# A nanobody against a Marinobacter YafO family toxin

The target is the toxin component of a YafO family toxin-antitoxin system from Marinobacter.

Target sequence: MVAVFTSKIIEDSMPEGQLKDLVEDFREYKSTGRRPENFGRDVAYDSDVTLKIVREEEVQHIHLKDAESNWPVRAMQFQMTSDCHLLYCPGAMNDDHYLLIAILEPDAHRLARDNNVMHRVGEMAERFRNVY

Starting nanobody, numbered sequentially rather than by an antibody scheme: EVQLQESGGGLVQAGGSLRLSCAASGSTIRGYILGWYRQAPGKQREVVAVILEDGYTYYVDSVKGRFTISRDNAKNTVYLQMNSLKPEDTAVYYCNVRGRRGSPYDEWGKGTLVTVSS

Here is the predicted structure of the unmutated complex.
Amino acid sequence: MVAVFTSKIIEDSMPEGQLKDLVEDFREYKSTGRRPENFGRDVAYDSDVTLKIVREEEVQHIHLKDAESNWPVRAMQFQMTSDCHLLYCPGAMNDDHYLLIAILEPDAHRLARDNNVMHRVGEMAERFRNVY
Amino acid sequence: EVQLQESGGGLVQAGGSLRLSCAASGSTIRGYILGWYRQAPGKQREVVAVILEDGYTYYVDSVKGRFTISRDNAKNTVYLQMNSLKPEDTAVYYCNVRGRRGSPYDEWGKGTLVTVSS
Repeated sequence: MVAVFTSKIIEDSMPEGQLKDLVEDFREYKSTGRRPENFGRDVAYDSDVTLKIVREEEVQHIHLKDAESNWPVRAMQFQMTSDCHLLYCPGAMNDDHYLLIAILEPDAHRLARDNNVMHRVGEMAERFRNVY
Repeated sequence: EVQLQESGGGLVQAGGSLRLSCAASGSTIRGYILGWYRQAPGKQREVVAVILEDGYTYYVDSVKGRFTISRDNAKNTVYLQMNSLKPEDTAVYYCNVRGRRGSPYDEWGKGTLVTVSS
């Protein structure tokens, strides 16, 4: 059964009701494979500039639909991109456990190149994955 | 070898509170990760809350804000304070002691029944 956990960073970034809706959408997505309309591309960070800790602790990101997004009805999920990213990781020993870490916005691609930001994200993932 | 014994379960009305305790014997819990899990009839066991050796906690979303896990290393005991109980919280509750990623250490209690009536 999919279990979803949240970091203090993401909890502090939005109202409790909005976070609850995000968690329910995420849980359904991972449980069933059914994509919420606002969830786009869902990929790992895996580039030459990705920090080792981010890569090794399997930090992933989902592009979230925002006001600048216009995703055609027939677009494939991989084509659905934005500059608002939900960062998360799976468990290391429990692949049905997930930590929602942070939302990067605005200009998520710039924030993801900030080594201070991404190192902290990696540390949060590592701590979670030491447990799960 | 550690032995784990849960207590504090019982019947409570919706909106009520219970405090579960898990006493460990045979070895210290200091330095280990402690958790509470639950299993409702006909369902898989699921995580409720975890507390790390340094006191950091994780809660599953459905109990966040209502349940509090804590540890007392001197008493070799882990607690689960359960407030605002709902019928869906009805389950057998198990405590768990385990090591970090890479450790084979993983010990379970015998469970205590919590029944929440509407």

All structures and binding changes here come from a model's predictions, not from measurements.

## The CDR2 and CDR3 loops

What if the nanobody's leucine 52 goes to tyrosine and arginine 101 to serine? Leu52 rests against target Arg127 and Val131. Arg101 forms a salt bridge with target Glu57, hydrogen bonds to Asn130, and lies along Ala92, Met93 and Arg129.

Result: Computed binding drops sharply, with no reliable pose, so the starting design remains the parent sequence. Serine lacks arginine's reach and charge, a likely cost.

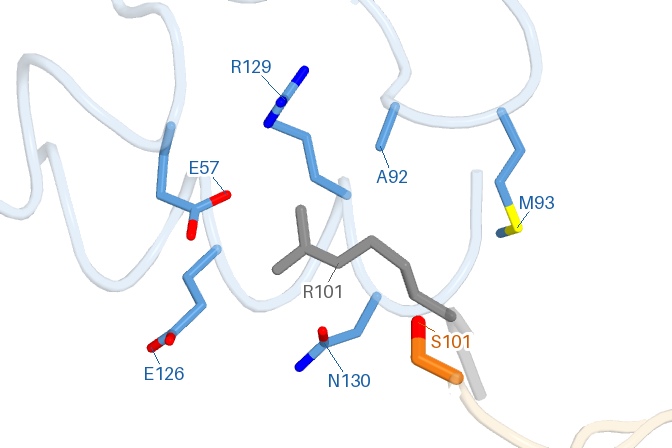
Arg101 to serine, overlaid on the earlier pose near Glu57 and Asn130, with the old side chain gray, the new orange and target residues blue. These views use one predicted model apiece and draw its polar contacts as dashes; some don't hold up in repeat predictions, and the text doesn't count them.

How about tyrosine 59 to proline and arginine 100 to tyrosine? They only graze target Phe5 and Asn130, respectively.

Result: Predicted binding is stronger, and both swaps enter the parent sequence. Tyr100 lies against Asn130, while nanobody Glu46, Tyr58 and Val60 gain contacts with target Met1, Val131 and Phe5, respectively. Pro59 makes little contact but may help by stiffening the backbone.

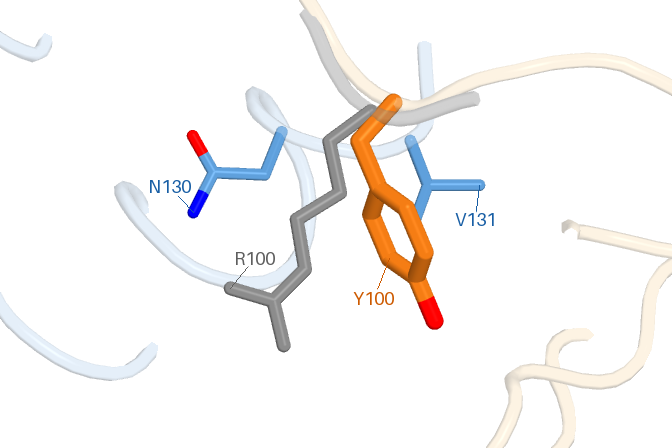
Arg100 to tyrosine beside target Asn130 and Val131.

What follows from proline 59 to leucine and arginine 101 to tyrosine? Pro59 skims target Phe5, and Arg101 pairs with target Glu57.

Result: The candidate ranks far lower and cannot be placed with confidence. Tyrosine is long but uncharged, so the missing salt bridge is a plausible cause.

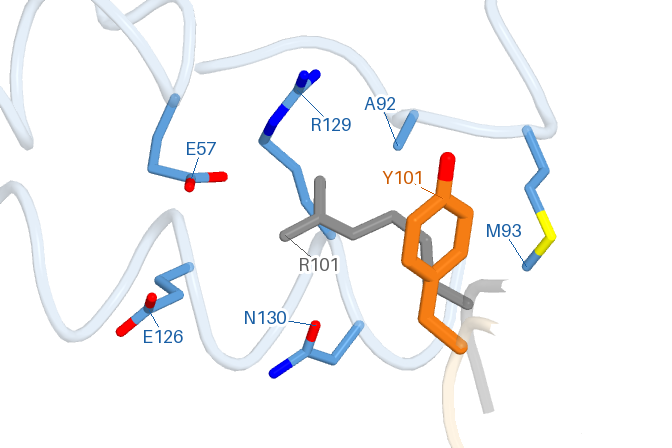
Arg101 to tyrosine near target Glu57, Met93 and Asn130.

## Along the target's C-terminal helix

What about leucine 52 to phenylalanine and tyrosine 56 to histidine? Leu52 touches target Val131, and Tyr56 leans on target Arg127.

Result: This pair is predicted to bind much worse, without a dependable pose. A ring at 52 may crowd the helix, and histidine offers Arg127 less surface.

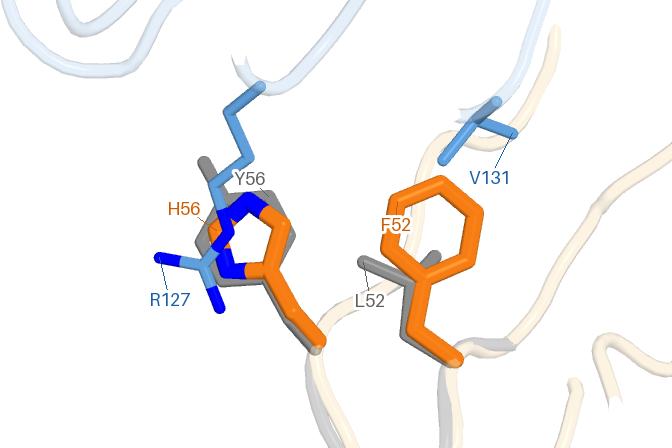
Leu52 to phenylalanine and Tyr56 to histidine, overlaid on the earlier pose by target Arg127 and Val131.

What happens with tyrosine 58 to glutamine and tyrosine 100 to leucine? Tyr58 sits among target Phe5, Arg127, Phe128, Val131 and Tyr132, hydrogen bonding to Phe128's backbone. Tyr100 touches target Asn130.

Result: Binding is far less likely, by the model, which finds no convincing pose. Polar glutamine probably suits this largely hydrophobic patch poorly.

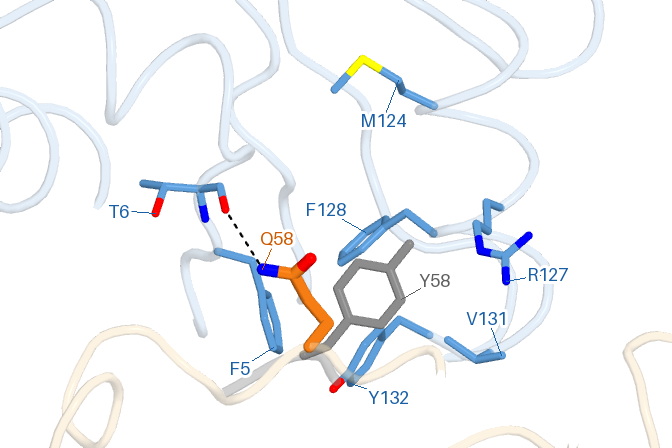
Tyr58 to glutamine among target Phe5, Phe128 and Tyr132.

And tyrosine 56 to asparagine with tyrosine 100 to glutamine? The rings lie against target Arg127 and Asn130, respectively.

Result: Computed binding goes down steeply, and the placement is uncertain. Amides cover less surface than rings, though either swap could be responsible.

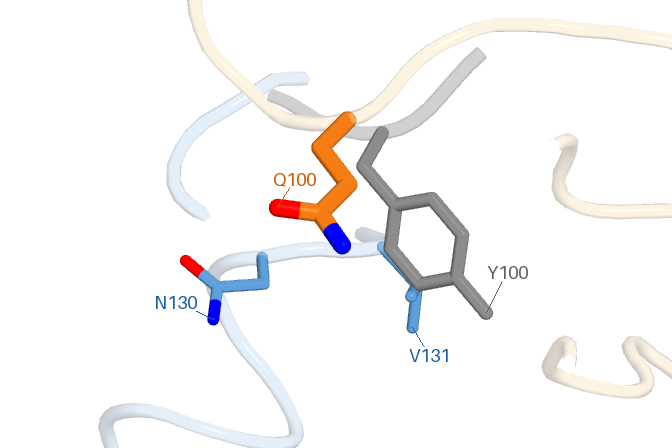
Tyr100 to glutamine beside target Asn130 and Val131.

How do isoleucine 33 to phenylalanine and aspartate 54 to histidine fare? Ile33 meets target Val131, and Asp54 forms a salt bridge with target Arg127.

Result: Predicted binding is much weaker, with no trustworthy pose. Phenylalanine may be too bulky beside Val131. Histidine also removes the negative charge, but the two effects cannot be separated.

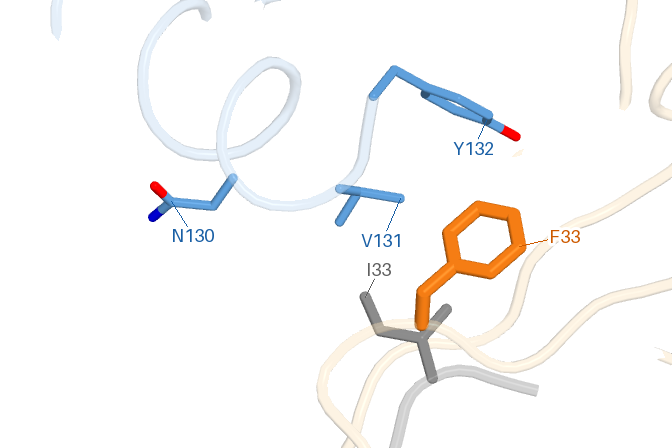
Ile33 to phenylalanine, overlaid on the earlier pose by target Val131 and Tyr132.

What about isoleucine 33 to valine and tyrosine 56 to tryptophan? These residues contact target Val131 and Arg127, respectively.

Result: The candidate ranks lower and is set aside. Both new side chains keep the same partners, so the contacts do not explain the drop.

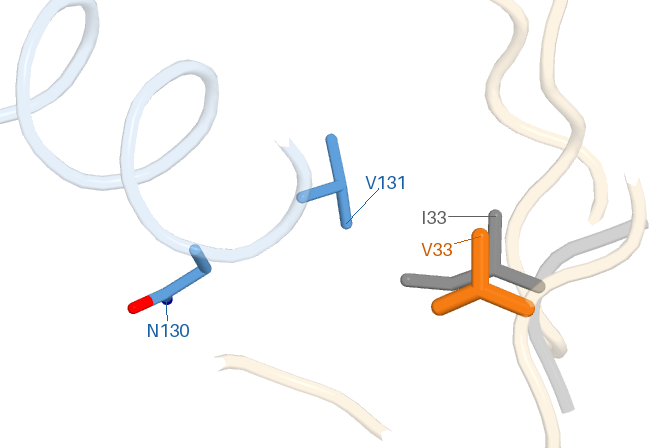
Ile33 to valine beside target Asn130 and Val131.

## Around target Phe5, Asn130 and Tyr132

What comes of valine 50 to alanine and tyrosine 100 to valine? Val50 presses on target Tyr132, and Tyr100 on target Asn130.

Result: Computed binding goes up, making this the parent sequence. Ala50 only brushes Val131 and Tyr132, and Val100 hardly reaches Asn130. Added contact cannot explain the gain; smaller side chains may let the surfaces settle together.

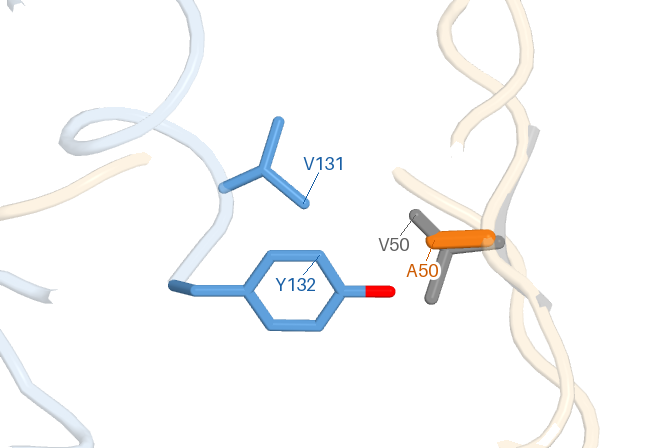
Val50 to alanine beside target Val131 and Tyr132.

What if tyrosine 58 goes to valine and proline 59 to tryptophan? Tyr58 fills the target's hydrophobic patch and hydrogen bonds to Phe128's backbone, while Pro59 grazes target Phe5.

Result: The pair is predicted to bind far worse. Val58 still touches the patch but lacks that hydrogen bond, Trp59 adds little contact, and nanobody Arg101 loses its backbone bond to Asn130. Valine may underfill the space, or losing proline may loosen the backbone.

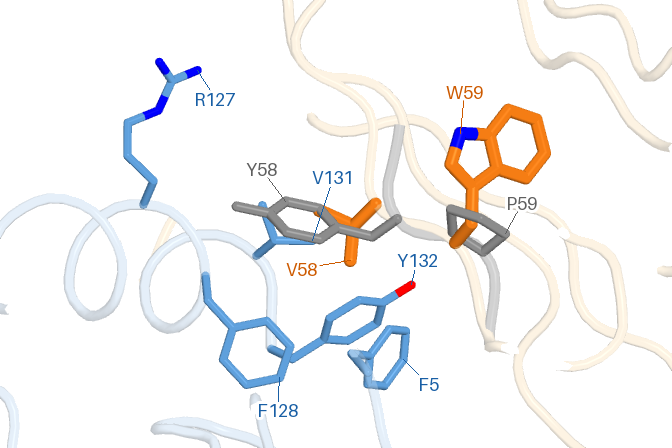
Tyr58 to valine and Pro59 to tryptophan near target Phe5, Phe128 and Tyr132.

How about valine 100 to isoleucine and arginine 101 to isoleucine? Val100 skims target Asn130, while Arg101 bonds with both Asn130 and target Glu57.

Result: By the model, binding is much less likely, and no reliable pose emerges. Isoleucine at 101 can make neither a salt bridge nor side-chain hydrogen bonds, the likelier problem.

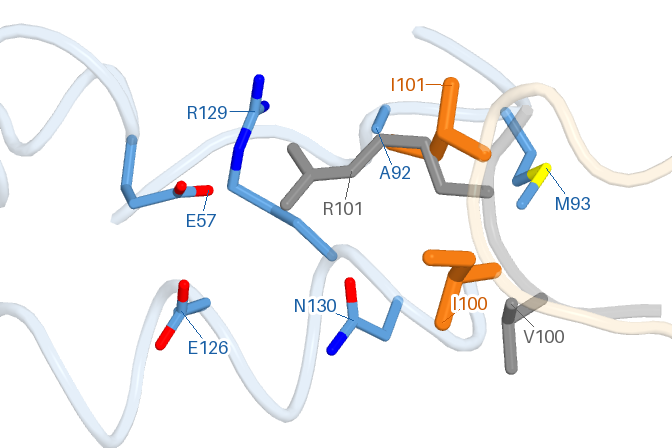
Val100 and Arg101 to isoleucine near target Glu57 and Asn130.

What do isoleucine 51 to valine and tyrosine 58 to isoleucine bring? Ile51 has no consistent target contact. Tyr58 touches target Phe5, Phe128, Val131 and Tyr132 and hydrogen bonds to Phe128's backbone.

Result: This candidate ranks higher and becomes the parent sequence. Ile58 nestles against Phe5, Phe128 and Tyr132, its backbone hydrogen bonding to Tyr132, while Val51 grazes Val131. Nanobody Ile33, Gln44 and Ala50 gain contacts with target Met93, Met1 and Tyr132, respectively, though Arg101 loosens its hold on Asn130. Tyrosine's hydrogen bond is thus dispensable, and hydrophobic fit may matter more.

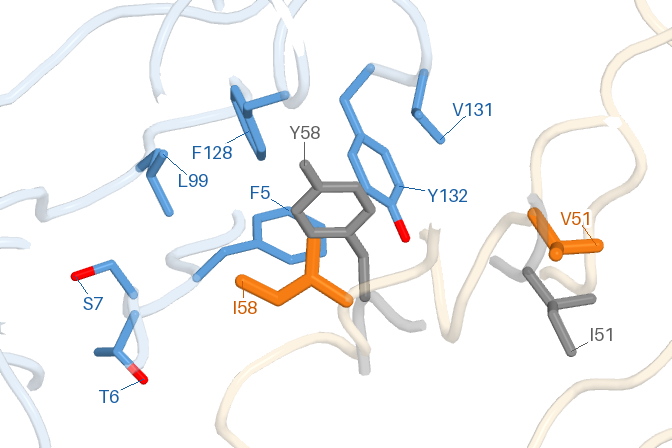
Tyr58 to isoleucine and Ile51 to valine near target Phe5, Phe128, Val131 and Tyr132.

What about isoleucine 33 to phenylalanine with isoleucine 58 to valine? Ile33 touches target Met93 and Val131, and Ile58 sits among the target's aromatic rings.

Result: Predicted binding is far weaker, and the pose is uncertain. Each swap has appeared in another poorly ranked pair, so crowding at 33 and underfilling at 58 both remain possible.

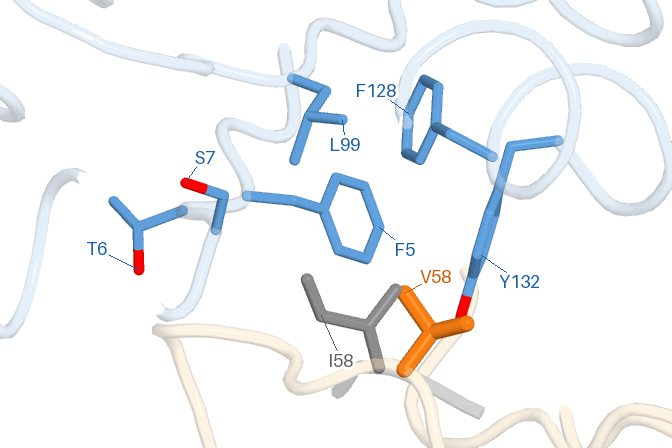
Ile58 to valine among target Phe5, Phe128 and Tyr132.

## The charged contacts and their neighbors

What happens with isoleucine 58 to threonine and arginine 101 to valine? Ile58 contacts target Phe5, Phe128 and Tyr132, and Arg101 pairs with target Glu57.

Result: Computed binding falls a long way, leaving no credible pose. A hydroxyl in the hydrophobic patch and a missing salt bridge could each hurt.

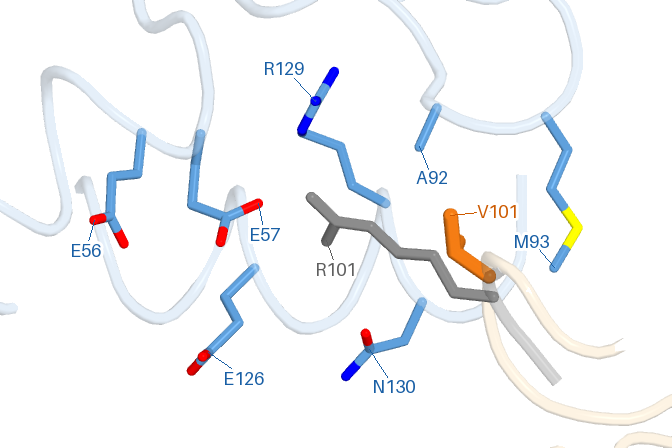
Arg101 to valine near target Glu57, Met93 and Asn130.

And arginine 98 to isoleucine with arginine 101 to tyrosine? Arg98 now only brushes target Met93, while Arg101 engages target Glu57 and Asn130.

Result: The candidate ranks much lower and has no dependable placement. Since Arg98 contributes little contact, losing Arg101 is the likelier cause.

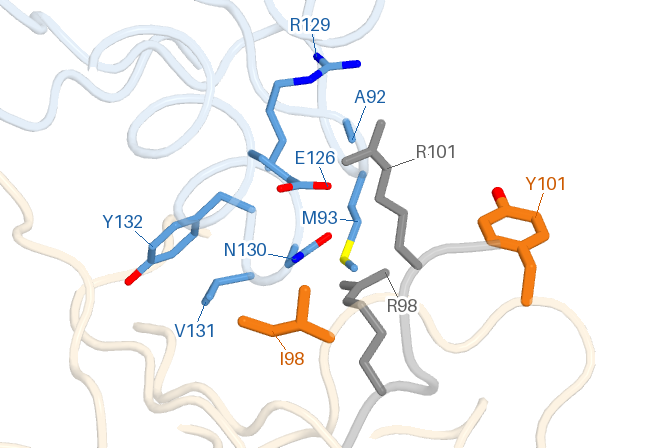
Arg98 to isoleucine and Arg101 to tyrosine, overlaid on the earlier pose by target Met93 and Asn130.

How do aspartate 54 to valine and tyrosine 56 to phenylalanine fare? Asp54 forms a salt bridge with target Arg127, and Tyr56 covers target Arg127, Phe128 and Val131.

Result: Predicted binding is about the same, and the parent sequence stays. Val54 has no lasting target contact, and Phe56 lies against target Met124 and Arg127. Nanobody Arg101 gains contacts with Arg129 and Asn130, while Gln44 and Leu52 lose theirs. The Asp54 salt bridge seems nonessential, or these shifts offset its loss.

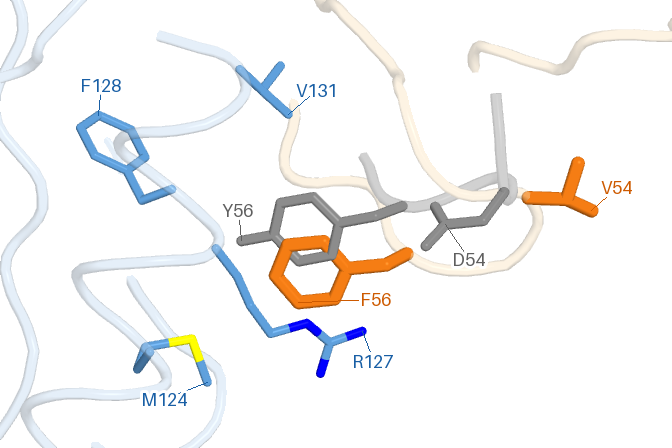
Asp54 to valine and Tyr56 to phenylalanine near target Met124 and Arg127.

## What this target wants

The best design carries Ala50, Val51, Ile58, Pro59 and Val100. It is predicted to bind far better than the start, with a confidently modelled interface.

Final sequence: EVQLQESGGGLVQAGGSLRLSCAASGSTIRGYILGWYRQAPGKQREVVAAVLEDGYTIPVDSVKGRFTISRDNAKNTVYLQMNSLKPEDTAVYYCNVRGVRGSPYDEWGKGTLVTVSS

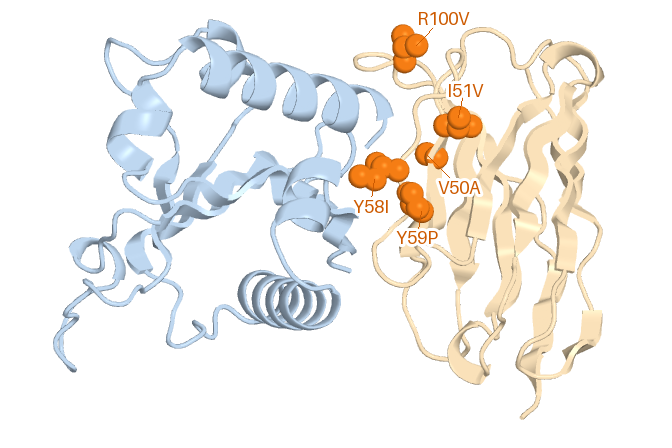
The final complex, with the target pale blue, the nanobody pale orange and changed side chains as orange spheres.

Because swaps come in pairs, single-position preferences are inferences. The predictions favor a hydrophobic center, with nanobody Val47, Ala50, Ile58 and Val60 covering the target surface around Phe5, Phe128 and Tyr132. Isoleucine or tyrosine suits 58, whereas candidates with valine or polar replacements rank far lower.

They also favor arginine at 101 to reach target Glu57 and Asn130; every candidate replacing it loses a confident pose. Nanobody Lys64 pairs with target Glu11 but is untested.

Beside target Val131, the predictions favor Ile33 and Leu52 over aromatic rings. Against target Arg127, they prefer tyrosine or phenylalanine at 56 to histidine, asparagine or tryptophan, while the charge at 54 appears optional. Proline at 59 and valine or tyrosine at 100 accompany predicted gains, although neither position makes much contact in the final design.